The target was a Co-chaperone DjlA N-terminal domain-containing protein from Bacteroidales, possibly a single domain of it: MDFLEQFVTLTVATVKADREMSQKEIDTIVLLAEGLKLDTETVAKAIKTKMYQHDSAEAIARSVAAENKLVIMQACILVALADNKLKMQEVEFLNKINAALGLPQAAFVLAIASVCQNNPQIEIEGNVTNSDKKD

The starting binder was a 113-residue nanobody (VHH): QVQLQESGGGLVQPGGSLRLSCAASGTGSLSIFVGWYRQAPGKERELVASIFLLGDTLYAESVEGRFTISRDNVKNTLYLQMNSLKPEDTAMYYCRDFYTGSWGQGTQVTVSS

In silico complex, binder last:
């Protein structure tokens, strides 16, 4: 499995982690692919294929070459935050992927903190919601 | 909203060097993934180099070994060190945020004898 396929598989798996696919997340995958010098038409076709495949994301993450591990982790974080929301299902998934990549948790925390600092509009969604408290 | 502003372009002889800067300002800072594009007259914009917050870089083949991308996260500034410049490097150079898709306004680099 080459880097393009690993990139698409893992970023699409991130989109699928919250069971809600958004066009913003898909558009972000394509924008990141452009910055990575990947052929964006090939990436767009691969997204469609990977949306309906059931790959082991953790097994694929373990096979990522050392020089690509940080790229993959940071790309998945940006995809997860594409709609300005950080959902607990996505955080749990990203943490598993970071561990499968063999990356220290500090790298994961630093990357998330950087995106949140740059984008104060990002809403963090968890188990406790304010909807039950407002009337 | 992050605003991107390039500087450091100019006229230089073949074989010369320039250092481009892209400052992030407003309410934002440099994104996790940023890069440089260039657009020569009559051509499409092309990716020159890109860099992640956590260190990884990519270069177009035409500039590999001659250009170095770097970032200073304290100053919120992206750099492109351009060495051994050639006439084909003549272009408007733009920085880009690969999270928001935002572009800077561009800085002109002209390499001529």
């Amino acid at each position: 499995m080459d880097f393009l396929e690993q990139f698409v598989t893992l970023t699409v798996a991130t989109v699928k982690a919250d069971r809600e696919m958004s066009q913003k997340e898909i558009d972000t995958i394509v924008l990141l692919a452009e910055g990575l010098k990947l052929d964006t038409e090939t990436v767009a076709k691969a997204i469609k294929t990977k949306m309906y495949q059931h790959d082991s994301a953790e097994a694929i993450a373990r096979s990522v070459a050392a020089e690509n591990k940080l790229v993959i982790m940071q790309a998945c974080i940006l995809v997860a935050l594409a709609d300005n929301k950080l959902k607990m299902q996505e955080v749990e998934f990203l943490n598993k992927i970071n561990a499968a990549l063999g990356l220290p948790q500090a790298a994961f925390v630093l990357a998330i903190a950087s995106v949140c600092q740059n984008n104060p509009q990002i809403e963090i969604e968890g188990n406790v919601t304010n909807s039950d408290k407002k009337d | 909203q992050v605003q991107l502003q390039e500087s450091g372009g100019g006229l230089v002889q073949p074989g010369g060097s320039l250092r481009l800067s892209c400052a992030a300002s407003g309410t934002g800072s440099l994104s996790i993934f940023v890069g440089w594009y260039r657009q020569a007259p009559g051509k499409e914009r092309e990716l020159v180099a890109s860099i992640f917050l956590l260190g990884d870089t990519l270069y177009a083949e035409s500039v590999e070994g001659r250009f170095t991308i770097s970032r200073d996260n304290v100053k919120n500034t992206l750099y492109l060190q351009m060495n051994s410049l050639k006439p084909e490097d003549t272009a408007m150079y733009y920085c880009r945020d690969f999270y928001t898709g935002s572009w800077g306004q561009g800085t002109q680099v002209t390499v001529s004898s």

The site was mostly helical. One stretch of the target offered L31, L32, G35 and L36 alongside the charged E34 and K37. Another ran through V71, Q74, L78 and L81, and a third through A111, V115, N118 and N119. Numbering is sequential along each chain, with no antibody scheme. All structures and outcomes here were computed predictions, and none was checked by experiment.

Basically, the first edit, F98L in CDR3, pushed predicted binding downward. Leucine still lay against target L31 and G35, as phenylalanine had, so the contacts alone did not explain the drop. A flat ring may cover the exposed backbone around a glycine better than a branched side chain does. The starting design remained the incumbent.

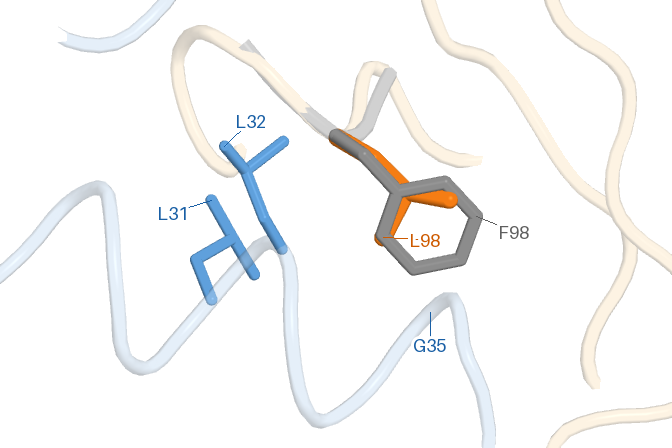
F98L with target L31, L32 and G35, showing the old side chain in gray, the new one in orange and target residues in blue. Here and below, any dashes link polar atoms that lie close in one sampled model; a bond that most other predictions lack is treated as absent in the text.

The variant with S29N and I32V, both in CDR1, was predicted to bind more strongly than the incumbent. Binder S29 had hydrogen-bonded to target N118, whereas N29 only grazed Q117 and N118. The shorter V32 kept target Q74, L78 and V115 but gave up A111. These thinner contacts did not account for the gain, and neither edit could be credited alone. Both were carried forward.

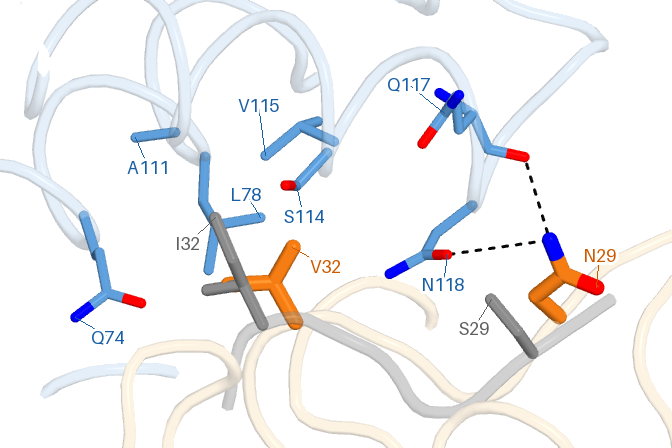
I32V and S29N with target Q74, L78, A111, V115, Q117 and N118.

Following Y99F in CDR3, the nanobody was expected to bind more strongly. Removing the hydroxyl cost a hydrogen bond to the backbone of target L81, but the ring kept L78, L81 and N119 and now also met A82 and V115. This largely nonpolar patch probably suited a ring with no polar tip to accommodate. F99 became part of the incumbent.

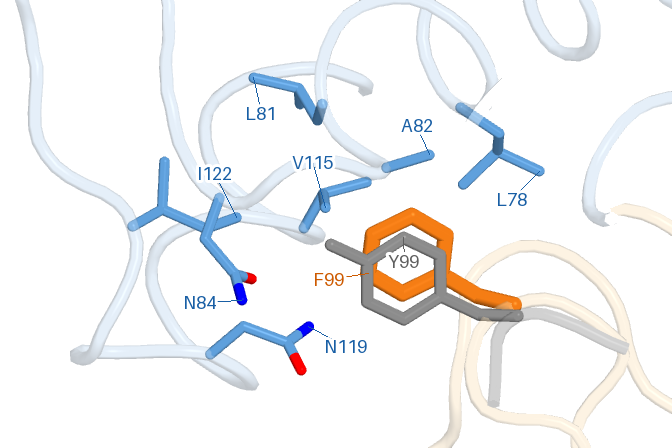
Y99F among target L78, L81, A82, V115 and N119.

At the same position, F99I pushed modelled binding sharply downward. Of the target residues around the ring, only L78 stayed in contact, while L81, A82, V115 and N119 were lost. Being hydrophobic was apparently not enough, since the shorter, beta-branched isoleucine could not span the patch.

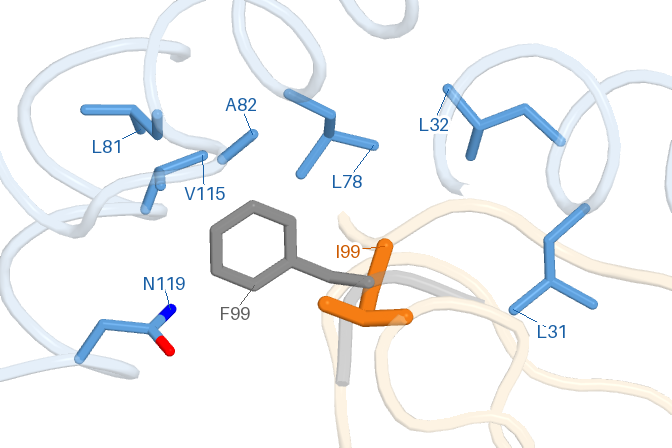
F99I with target L78, L81, A82, V115 and N119.

The D97T variant, also in CDR3, was computed to bind far less strongly than the incumbent. Binder D97 had only brushed target L31, yet with threonine the nanobody could not be placed reliably. So faint a contact did not explain the loss. The aspartate may have helped shape the loop that presented binder F98 and F99.

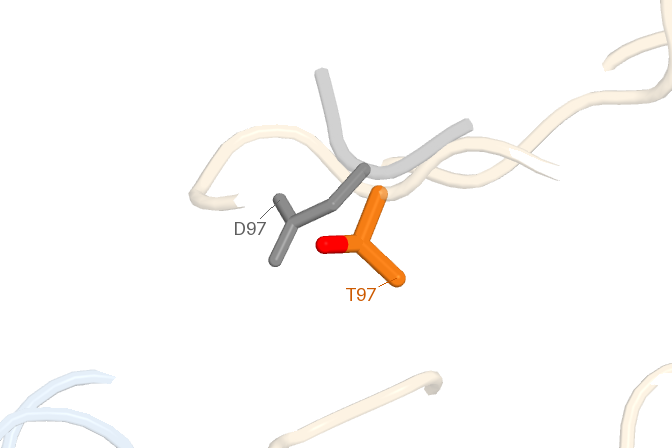
D97T laid onto the earlier design's pose, with no target residue near enough to draw.

Following L54W in CDR2, predicted binding was much weaker. The leucine had rested against target Q74 and A107, with its backbone hydrogen-bonded to Q74. The tryptophan variant had no trustworthy binding arrangement, so its contacts were uncertain. Plausibly the indole was too bulky for the space beside those helices.

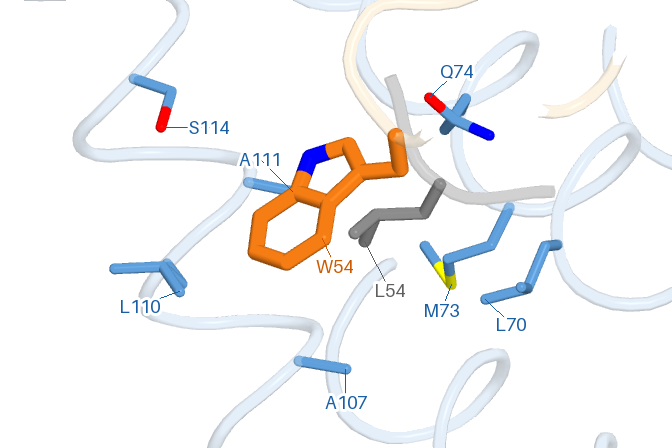
L54W with target L70, M73, Q74, A107 and L110.

Back in CDR3, F98G drove computed binding a long way down. It removed the ring that had covered target L31 and G35, and no dependable complex emerged. Together with the milder loss from leucine, this suggested that the position needed a broad nonpolar surface. Glycine may also have loosened the loop.

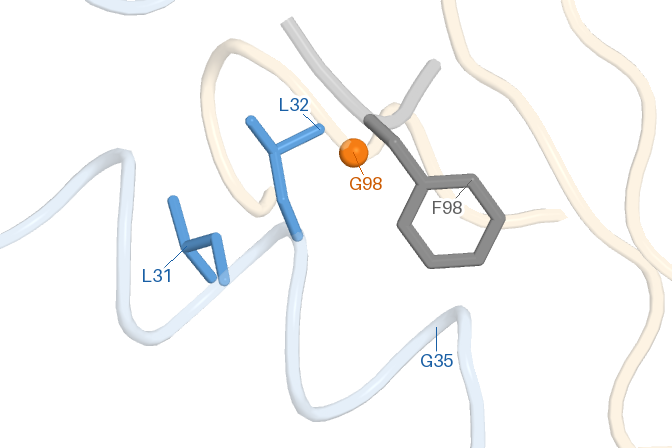
F98G beside target L31, L32 and G35.

The CDR1 variant L30Q was predicted to bind far less strongly than the incumbent. Binder L30 had hydrogen-bonded to target N118 through its backbone. Q30 made a backbone-to-backbone bond with N118, leaned against it and added a backbone hydrogen bond to target N119. Elsewhere, binder L53 gained target A111 and V115, binder F98 gained target E34, and binder F99 lost target N119. The added contacts made the loss hard to explain, though leucine may have supported the loop's own conformation.

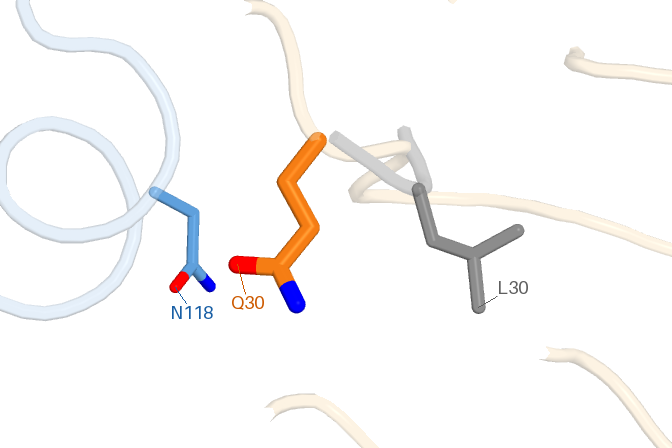
L30Q beside target N118, with the old binder laid onto the new pose.

Following F33I, also in CDR1, modelled binding was much weaker. The phenylalanine had reached across target L32, G35 and L36, while isoleucine touched only G35. Losing hydrophobic contact with both leucines was the likely cost.

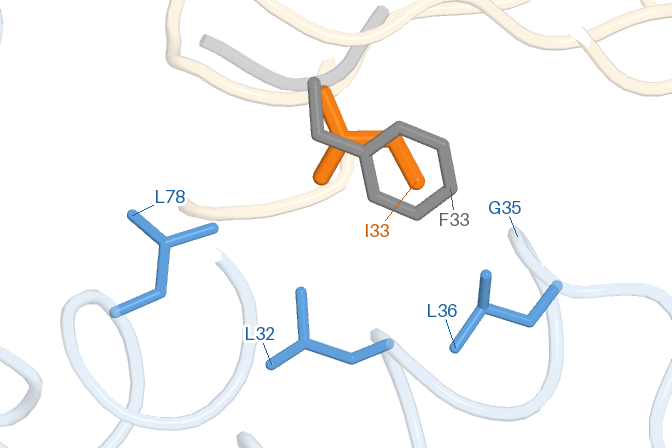
F33I with target L32, G35, L36 and L78.

Together, F52L in CDR2 and F98M in CDR3 pushed predicted binding steeply downward. Binder F52 had bridged target L36, V71 and Q74, and binder F98 had covered target L31 and G35. With both rings replaced by aliphatic side chains, the nanobody found no convincing placement. Lost aromatic surface was a reasonable explanation, but the share due to each edit stayed unknown.

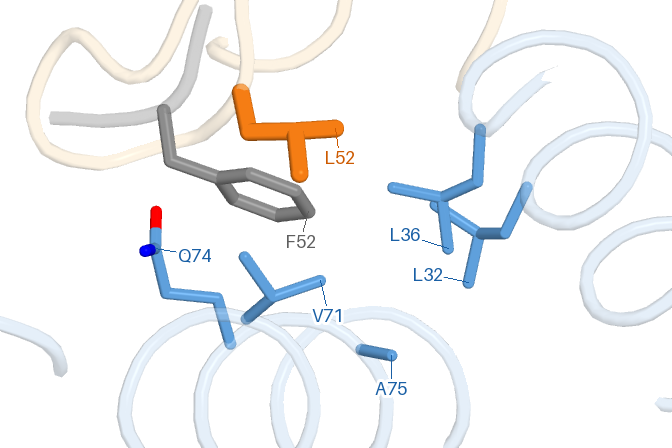
F52L with target L32, L36, V71, Q74 and A75.

The variant combining N29S in CDR1 with L58N in CDR2 was expected to bind about as strongly as the incumbent. In the incumbent, binder N29 by now hydrogen-bonded to target Q117 and, through its backbone, to N118. Serine bonded only to N118. Binder N58 kept the leucine's contact with target L36 and added K37. The edits may each have been neutral or may have cancelled out, and the pair was not adopted.

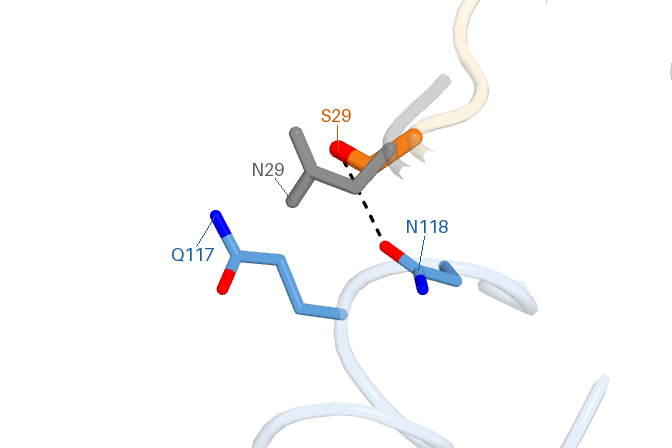
N29S beside target Q117 and N118.

Following D56G and L58N, both in CDR2, the nanobody was predicted to bind more strongly. Binder D56 had skimmed target E67 and V71, whereas glycine skimmed only V71. N58 again reached target K37 as well as L36. The backbone of binder L53 gained a hydrogen bond to target Q74, while that of binder L30 lost its bond to target N118. Removing a negative charge near target E67 may have eased repulsion, or glycine may have let the turn settle, though neither edit was tested alone. This variant became the incumbent.

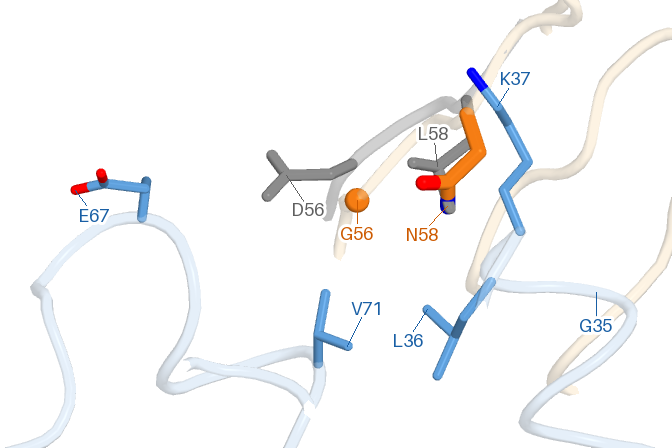
L58N and D56G with target G35, L36, K37, E67 and V71.

Pairing N29Q in CDR1 with F99L in CDR3 moved computed binding downward. Q29 kept the hydrogen bonds to target Q117 and N118 and lay against both, and the backbone of binder G55 gained a bond to target Q74. L99, however, retained only target L78, as isoleucine had. That made the missing ring the likelier cause, without clearing N29Q.

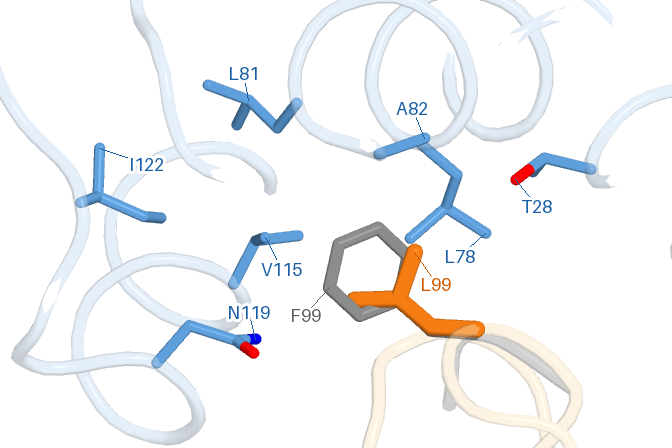
F99L with target L78, L81, A82, V115 and N119.

The CDR2 variant with L53F and N58G was modelled as binding far less strongly than the incumbent. F53 kept its backbone bond to target Q74 and added contact with S114, but G58 lost its hold on target L36 and K37. Binder N29 traded its hydrogen bonds for simple contact with target N118, and binder F99 lost target V115. Meanwhile, binder L30 regained its backbone bond to target N118, and binder L54 reached target A111. Such scattered changes suggested a shift of the whole interface, which either edit could have caused.

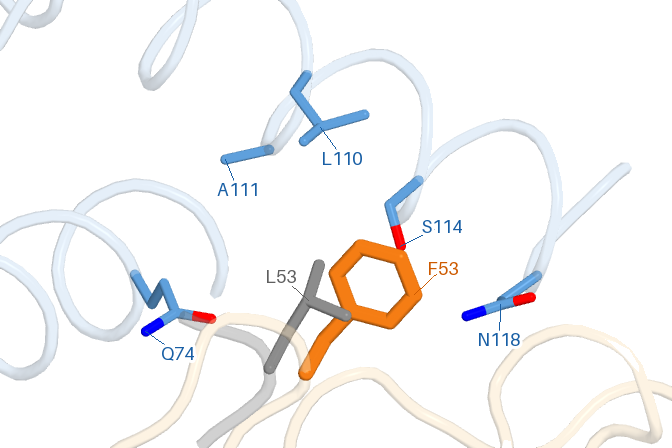
L53F with target Q74, L110, A111, S114 and N118.

Following G101D in CDR3, predicted binding was weaker. The glycine had scarcely reached target L31, whereas aspartate pressed against it, and binder G55 gained a backbone bond to target Q74. A carboxylate set against leucine probably lost some hydration without finding a polar partner. The incumbent stayed.

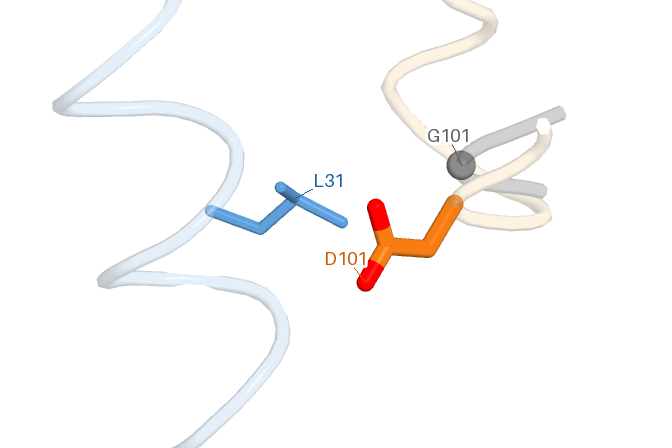
G101D beside target L31.

The best design overall carried S29N, I32V, D56G, L58N and Y99F. It had a confidently modelled interface and was predicted to bind far more strongly than the start.

Its sequence was: QVQLQESGGGLVQPGGSLRLSCAASGTGNLSVFVGWYRQAPGKERELVASIFLLGGTNYAESVEGRFTISRDNVKNTLYLQMNSLKPEDTAMYYCRDFFTGSWGQGTQVTVSS

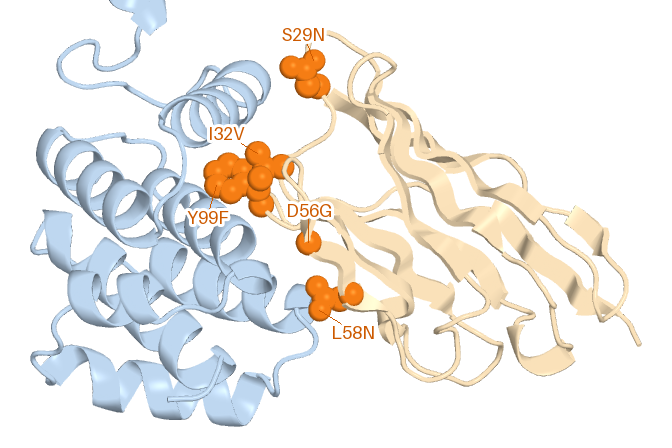
The whole final complex, with the target in pale blue, the binder in pale orange and side chains that differ from the start as orange spheres.

For this target, the predictions favored aromatic rings laid over nonpolar helix surfaces. Binder F33 covered target L32, G35 and L36, binder F98 covered target L31 and G35, and binder F99 filled the patch around target L78, L81, A82 and V115. Phenylalanine outdid tyrosine at 99. Binder F52 looked worth keeping too, although it was only changed in a pair.

Polar contacts surrounded those rings. Binder Y37 hydrogen-bonded to target E34, and binder R96 formed a salt bridge with it. Binder S50 bonded to the backbone of target G35, and the backbone of binder Y59 to target K37. These positions were never edited, so their importance was untested. The backbones of binder L53 and L54 held target Q74. The predictions also favored N29 with V32, and a small, uncharged G56 with a polar N58, each supported only as a pair.

On the binder, they argued against swapping the rings for aliphatic side chains or glycine, putting tryptophan at 54, combining F53 with G58, or placing aspartate at 101 against target L31. They also favored keeping binder L30 and D97, even though those side chains made little contact with the target.